Scientist: The target is the bacterial flagellar basal-body rod protein FlgC.

Its sequence is: MNFFDALRVSSSGLAAQRIRMNLAANNLANINTTKTPEGGPYRRKDVVFASQPLEKSFGHTLRSRMTGKLSEVRVVGIINDPRPPHTKYDPQHPDADEKGYVKMPNINLMEEMVNMISATRSYEANVTAIKASKDMALKALEIGK

The starting minibinder is: SNIKSDEERQEDLREMAEEMVRTFREILKQPLTEDQRKAFKKAIEYLKKMDFKKAVKIIKEFLEKFQ

Backbone model:
Amino acid sequence: MNFFDALRVSSSGLAAQRIRMNLAANNLANINTTKTPEGGPYRRKDVVFASQPLEKSFGHTLRSRMTGKLSEVRVVGIINDPRPPHTKYDPQHPDADEKGYVKMPNINLMEEMVNMISATRSYEANVTAIKASKDMALKALEIGK
Amino acid sequence: SNIKSDEERQEDLREMAEEMVRTFREILKQPLTEDQRKAFKKAIEYLKKMDFKKAVKIIKEFLEKFQ
């Protein structure tokens, strides 16, 4: 893996992790949102990531058979989590049905906190890798003099 | 394209930590169990120091105890 490929991989990771953190924050902000304009409780948002081969434009038609190639990470979409709403017995809740049940977002509080903090840790790791790659490149230029 | 200096990347990290602290403080305003409240308060203390490893460790340990 050459230096420029490592830098591109780490940089694409920054954007992906920022989006992941922002979605986790939105999910947390809506953990108790039982009614939305679309109807029903807030639906947990999730990101869909895809890797893209780094060898895009240069002769990659034959050589880019997706084997042994490094990849950038990109967000390709934001989707609703397909898992159903969580049902809670709370007859005193304003949105409780006739049987006393409330449909709650399918969000686990502690898991979303972990997701949000983990995205930030991954961002930090990418920042460190970029700095290390730049430092190594500068030292290599000094040595080659 | 996202060409950032090292200082800008560090500022991004600080902003992310501050956003997490604000988010978790809003959650503290909600009805929580005593154990959840304690874990959130401890995580906020580590986030203010930008110690993301210890912040996530506190929350993960809580999850393991209550699964």

Colleague: Every structure and outcome here is computed by a prediction model, and no binding has been measured.

Scientist: The first variant is p.Asp6Tyr/p.Phe40His. Binder Asp6, in helix 1, forms a salt bridge with target Lys134, and Phe40, in helix 2, rests against target Leu109, Met110 and Met113. How does it fare?

Colleague: It scores below the starting design, which remains the incumbent. The model cannot place it reliably on the target. Losing the charge pair could hurt, as could setting a polar histidine against a hydrophobic patch, but the effects aren't separated.

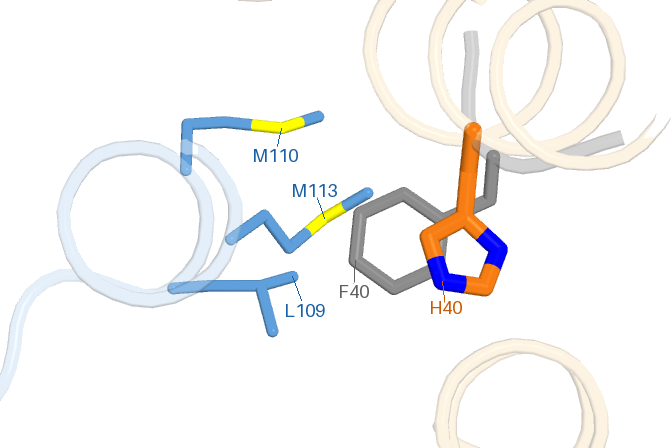
Binder p.Phe40His beside target Leu109, Met110 and Met113, with the old side chain gray, the new one orange and target residues blue. Dashes in these pictures mark polar contacts in a single prediction; the text follows the consensus of the predictions, so the two can differ.

Scientist: What about p.Phe52Ala/p.Phe62Leu/p.Leu63Tyr, all in helix 3? Binder Phe52 covers target Thr120, Arg121 and Glu124, Phe62 meets target Met110, and Leu63 meets target Met110 and Glu111.

Colleague: That comes out behind in the prediction, with no dependable binding geometry. Cutting Phe52 back to a methyl group plausibly leaves target surface uncovered, though any of the three substitutions could contribute.

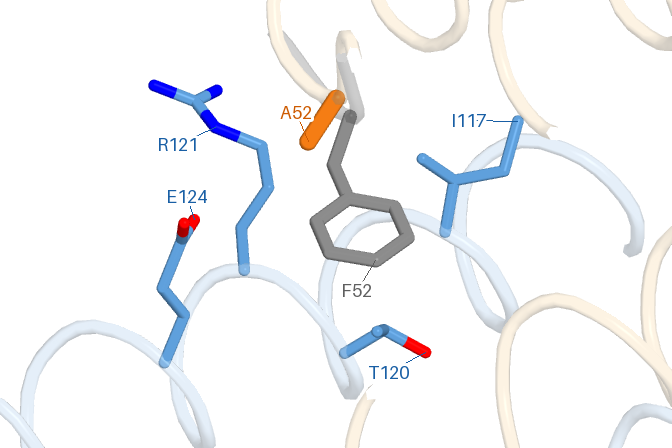
Binder p.Phe52Ala, overlaid on the earlier design's pose, with target Ile117, Thr120, Arg121 and Glu124.

Scientist: Take p.Met16Leu/p.Glu19Asp/p.Ala39Glu. In binder helix 1, Met16 lies among target Arg18, Met21, Thr120 and Tyr123, and Glu19 leans on that same Met21. Ala39, in helix 2, just grazes target Met110.

Colleague: It scores far below the incumbent, and its position on the target is uncertain. Leucine and aspartate both have less reach than the residues they replace, while glutamate brings a charge near a hydrophobic side chain. Each is a possible cause.

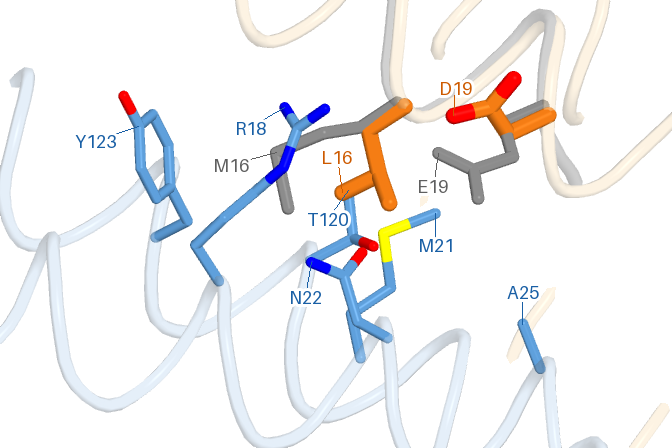
Binder p.Met16Leu/p.Glu19Asp, overlaid on the earlier design's pose, near target Arg18, Met21, Thr120 and Tyr123.

Scientist: And p.Glu19Ile/p.Phe40Tyr/p.Phe52Gln? Those binder positions touch, respectively, the target's Met21, its patch around Met110, and its Thr120, Arg121 and Glu124.

Colleague: This one comes out far behind. No trustworthy complex emerges, so there are no contacts to read. Both phenylalanines give way to more polar side chains, which may be costly to bury without hydrogen-bond partners.

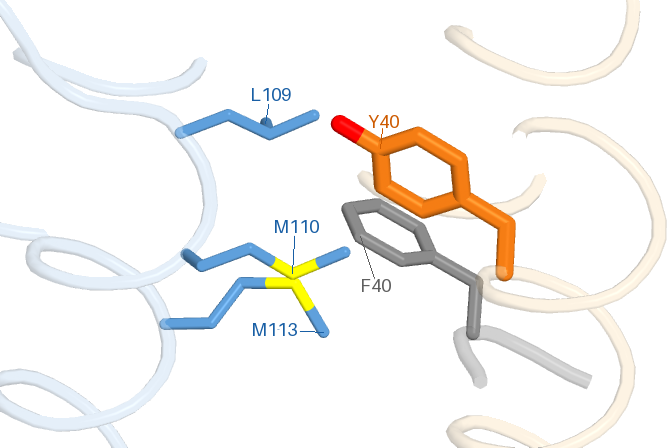
Binder p.Phe40Tyr, overlaid on the earlier design's pose, with target Leu109, Met110 and Met113.

Scientist: How does p.Lys53Ala/p.Leu63Tyr do? In binder helix 3, Lys53 lies against target Arg121, and Leu63 against target Met110 and Glu111.

Colleague: It comes out far ahead in the prediction and becomes the incumbent. Tyr63 keeps the leucine's neighbours and adds a hydrogen bond to target Glu111, while Ala53 hardly reaches target Arg121. Elsewhere, binder Ile27 picks up target Met113, and binder Gln30 loses its hydrogen bond to target Asn32. The gain might reflect the tyrosine's fit or the removal of a positive charge beside an arginine.

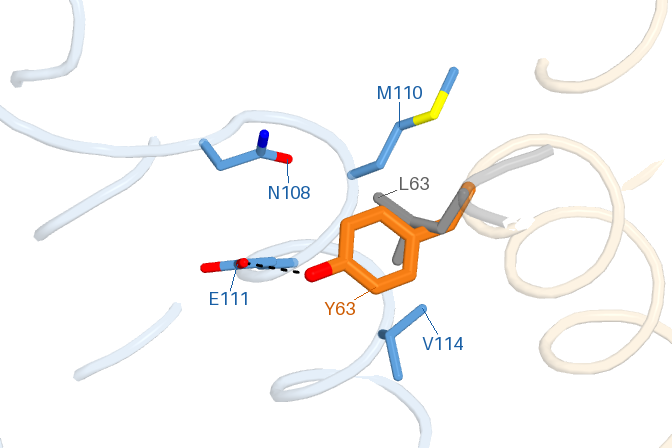
Binder p.Leu63Tyr with target Asn108, Met110, Glu111 and Val114.

Scientist: Then what does p.Ala53Lys do alone, restoring lysine where the alanine only brushes target Arg121?

Colleague: It scores about level, so the incumbent keeps Ala53. The lysine settles against target Arg121 again at no evident cost. That points to Tyr63 as the source of the previous gain.

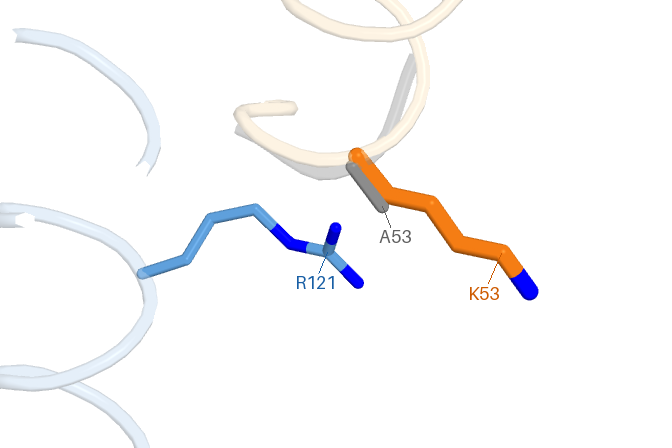
Binder p.Ala53Lys beside target Arg121.

Scientist: Consider p.Lys4Leu/p.Glu19Ile. Binder Lys4, in the loop before helix 1, skims target Tyr123, and Glu19 sits on target Met21.

Colleague: The prediction is roughly unchanged, and neither substitution is kept. Leu4 finds no consistent partner, Ile19 still meets target Met21, and binder Asp12 gains a salt bridge to target Arg18. Position 19 seems not to need a charge, which shifts suspicion for the earlier Ile19 variant's drop toward Tyr40 or Gln52.

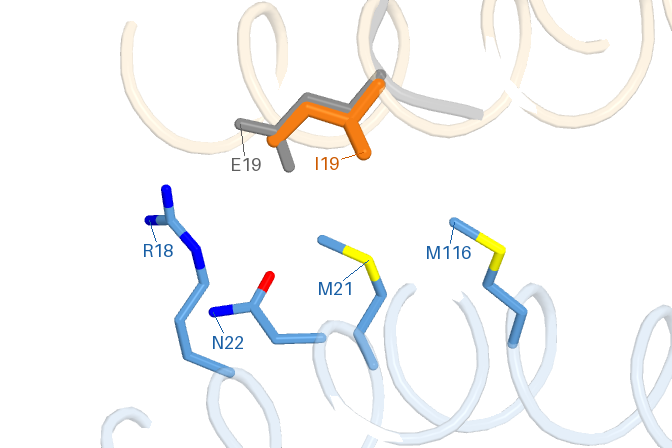
Binder p.Glu19Ile with target Arg18, Met21, Asn22 and Met116.

Scientist: What happens with p.Phe40Ile, replacing the ring that touches target Leu109, Met110 and Met113?

Colleague: It scores above the incumbent and takes its place. Ile40 holds target Met110 and Met113 but gives up Leu109. Binder Gln30 regains its hydrogen bond to target Asn32, while Tyr63 loses the one to target Glu111, so that bond looks dispensable. A compact aliphatic side chain may fit the two methionines better than a ring does, consistent with the histidine and tyrosine variants at position 40.

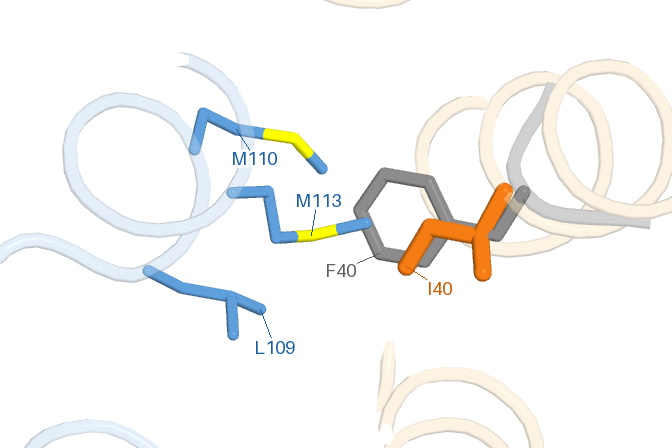
Binder p.Phe40Ile against target Leu109, Met110 and Met113.

Scientist: Now p.Ile27Ala/p.Phe52His. Binder Ile27, in helix 1, contacts target Leu28, Leu109 and Met113, and Phe52 still spans target Thr120, Arg121 and Glu124.

Colleague: The pair comes out behind. Ala27 retains only target Leu109, His52 no longer reaches target Glu124, and binder Ala55 loses touch with target Ile117. Thinner packing is the likely reason, though each site's share is unknown.

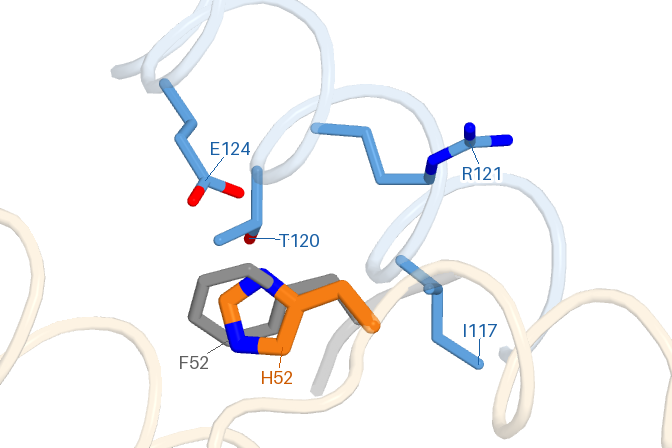
Binder p.Phe52His with target Ile117, Thr120, Arg121 and Glu124.

Scientist: And p.Met16Trp by itself, where the methionine sits among target Arg18, Met21, Thr120 and Tyr123?

Colleague: That scores far below the incumbent. Tryptophan keeps all those neighbours and adds target Gln17, so the contacts alone don't explain it. Perhaps this spot between two target helices accommodates a slender, flexible chain more easily than a rigid double ring.

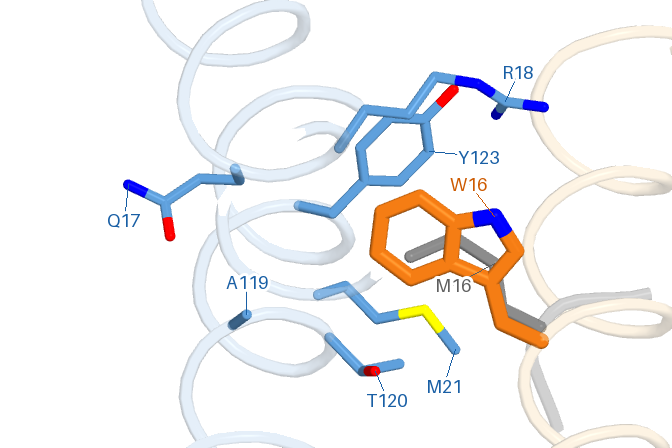
Binder p.Met16Trp among target Gln17, Arg18, Met21, Thr120 and Tyr123.

Scientist: What of p.Arg9Leu/p.Ile27Met/p.Tyr63Leu? Binder Arg9, in helix 1, lies on target Val127 and Ile130, near the like charge of Lys134. Ile27 meets target Leu28, Leu109 and Met113, and Tyr63 meets target Met110 and Glu111.

Colleague: It comes out ahead, and all three substitutions pass into the new incumbent. Leu9 touches target Val127, while Met27 and Leu63 keep their predecessors' partners. Binder Lys4 gains a backbone hydrogen bond to target Lys134, and target Lys131 now has binder Asp6 against it and a hydrogen bond with binder Gln10. Binder Ile59 loses target Met113. Removing charge repulsion may let this end of helix 1 settle against the target's lysines, but no substitution is isolated.

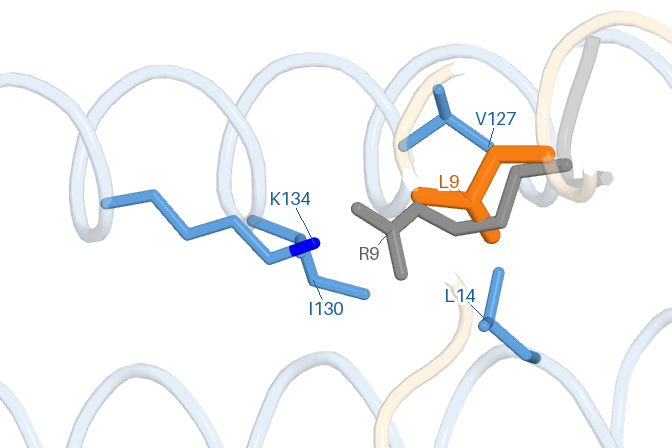
Binder p.Arg9Leu with target Leu14, Val127, Ile130 and Lys134.

Scientist: How about p.Glu15Ser/p.Met27Leu? Binder Glu15, in helix 1, makes only glancing contact with target Arg18, and Met27 sits against target Leu28, Leu109 and Met113.

Colleague: The result is about a tie, and the incumbent stands. Ser15 has no stable contact with the target, Leu27 keeps the same neighbours, and binder Ile59 recovers target Met113. Position 27 appears to accept several sizeable hydrophobic side chains.

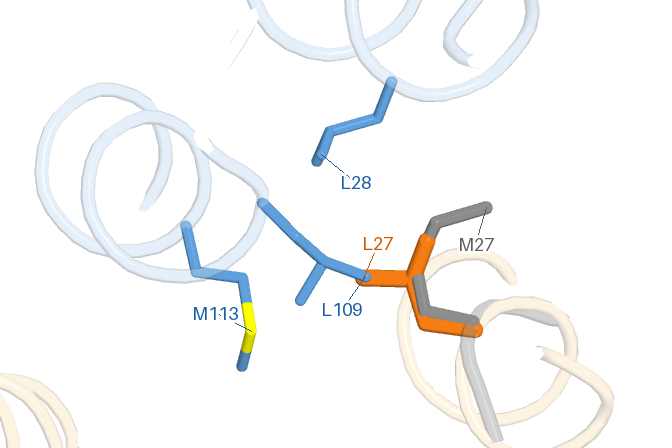
Binder p.Met27Leu against target Leu28, Leu109 and Met113.

Scientist: Next is p.Leu9Arg/p.Met16Phe/p.Gln30Phe. Binder Leu9 touches target Val127, and Met16 occupies its site by target Met21 and Tyr123. Gln30, in the loop after helix 1, hydrogen-bonds to target Asn32 and rests on Leu109.

Colleague: The prediction puts it far behind, without a credible docked arrangement. It brings back a positive charge near target Lys134, puts a ring at position 16 and removes the amide at position 30. Any or all could be responsible.

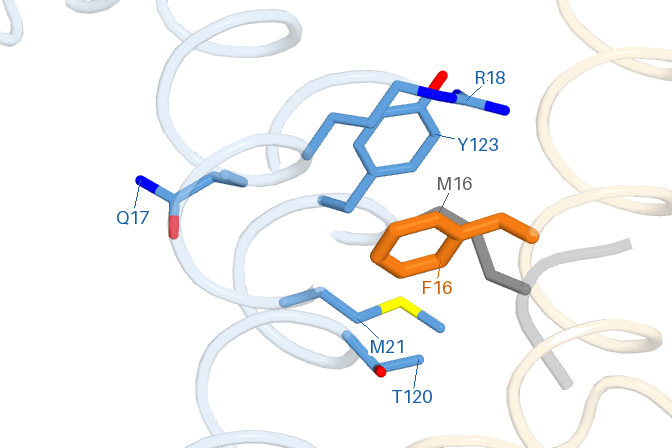
Binder p.Met16Phe among target Gln17, Arg18, Met21, Thr120 and Tyr123.

Scientist: And p.Asp12Tyr/p.Phe24Leu/p.Phe52Trp? In binder helix 1, Asp12 lies against target Tyr123 and hydrogen-bonds to it, while Phe24 covers target Met113 and Ile117. Phe52 lies over target Thr120, Arg121 and Glu124.

Colleague: It scores far below the incumbent, and the model is unsure where it sits. A lost hydrogen bond, a gap at position 24 or crowding at position 52 might each account for that.

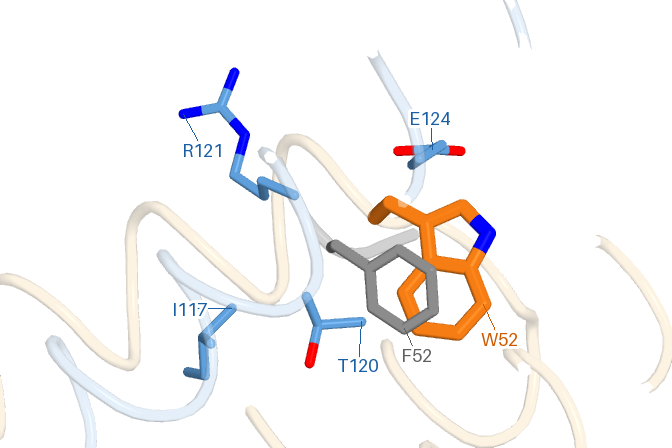
Binder p.Phe52Trp, overlaid on the earlier design's pose, with target Ile117, Thr120, Arg121 and Glu124.

Scientist: What about p.Phe52Tyr alone, on that same stretch of target?

Colleague: It comes out about even, so Phe52 stays. Tyrosine preserves the contacts with target Thr120, Arg121 and Glu124, though binder Gln10 loses its hydrogen bond to target Lys131. The six-membered ring may be what matters, with these polar neighbours tolerating a hydroxyl.

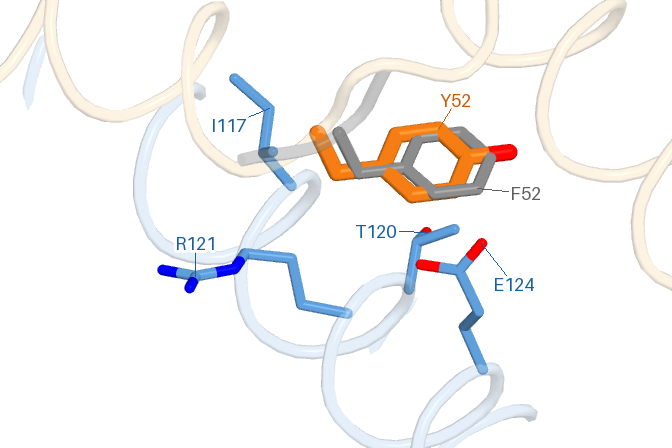
Binder p.Phe52Tyr with target Ile117, Thr120, Arg121 and Glu124.

Scientist: And p.Ala55Ser, where the alanine in binder helix 3 touches target Ile117?

Colleague: It scores much like the incumbent and isn't carried forward. Serine makes the same contact, probably because it is nearly as small.

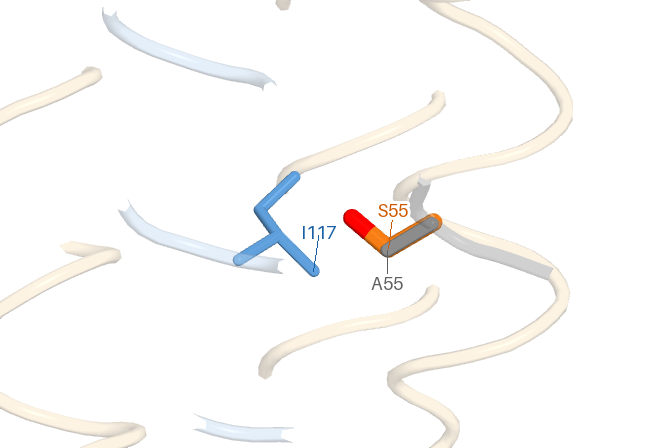
Binder p.Ala55Ser beside target Ile117.

Scientist: Which design ranks highest overall?

Colleague: The incumbent, which differs from the start by p.Arg9Leu/p.Ile27Met/p.Phe40Ile/p.Lys53Ala, with position 63 back at leucine. It comes out far ahead of the starting design, and its interface is predicted with confidence.

Its sequence is: SNIKSDEELQEDLREMAEEMVRTFREMLKQPLTEDQRKAIKKAIEYLKKMDFAKAVKIIKEFLEKFQ

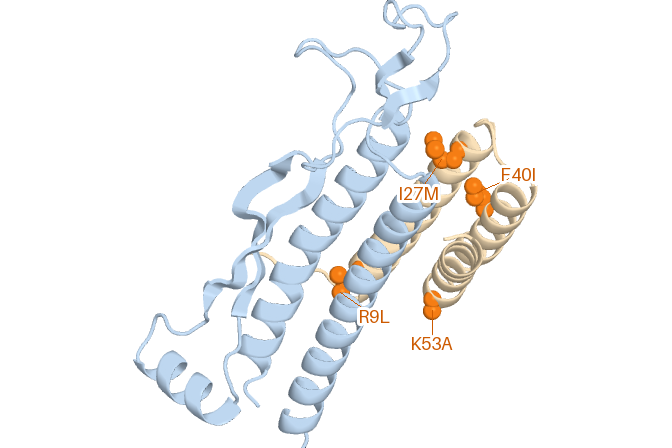
The whole final complex, with the target pale blue, the binder pale orange and side chains that differ from the start as orange spheres.

Scientist: So what does this target want from a binder?

Colleague: The predictions favor hydrophobic coverage of the target helix bearing Met110, Met113, Val114, Met116 and Ile117. Binder Met20, Phe24, Val56, Ile59 and Phe62 supply much of it, though none is varied alone. Around them, the favored pattern is isoleucine over phenylalanine at 40, methionine or leucine at 27, phenylalanine or tyrosine at 52, and flexible methionine at 16. Tyrosine at 63 helps in the starting background, yet the top design has leucine there. Binder positions 19, 53 and 55 tolerate some change.

At the edges, the modelled polar links join binder Asp6 to target Lys134, Asp12 to target Tyr123 and Gln30 to target Asn32. The clearest thing to avoid is tryptophan at 16. Less firmly, since the evidence comes from combined substitutions, the predictions favor keeping positive charge away from position 9, polar rings away from 40, and alanine away from 27 and 52.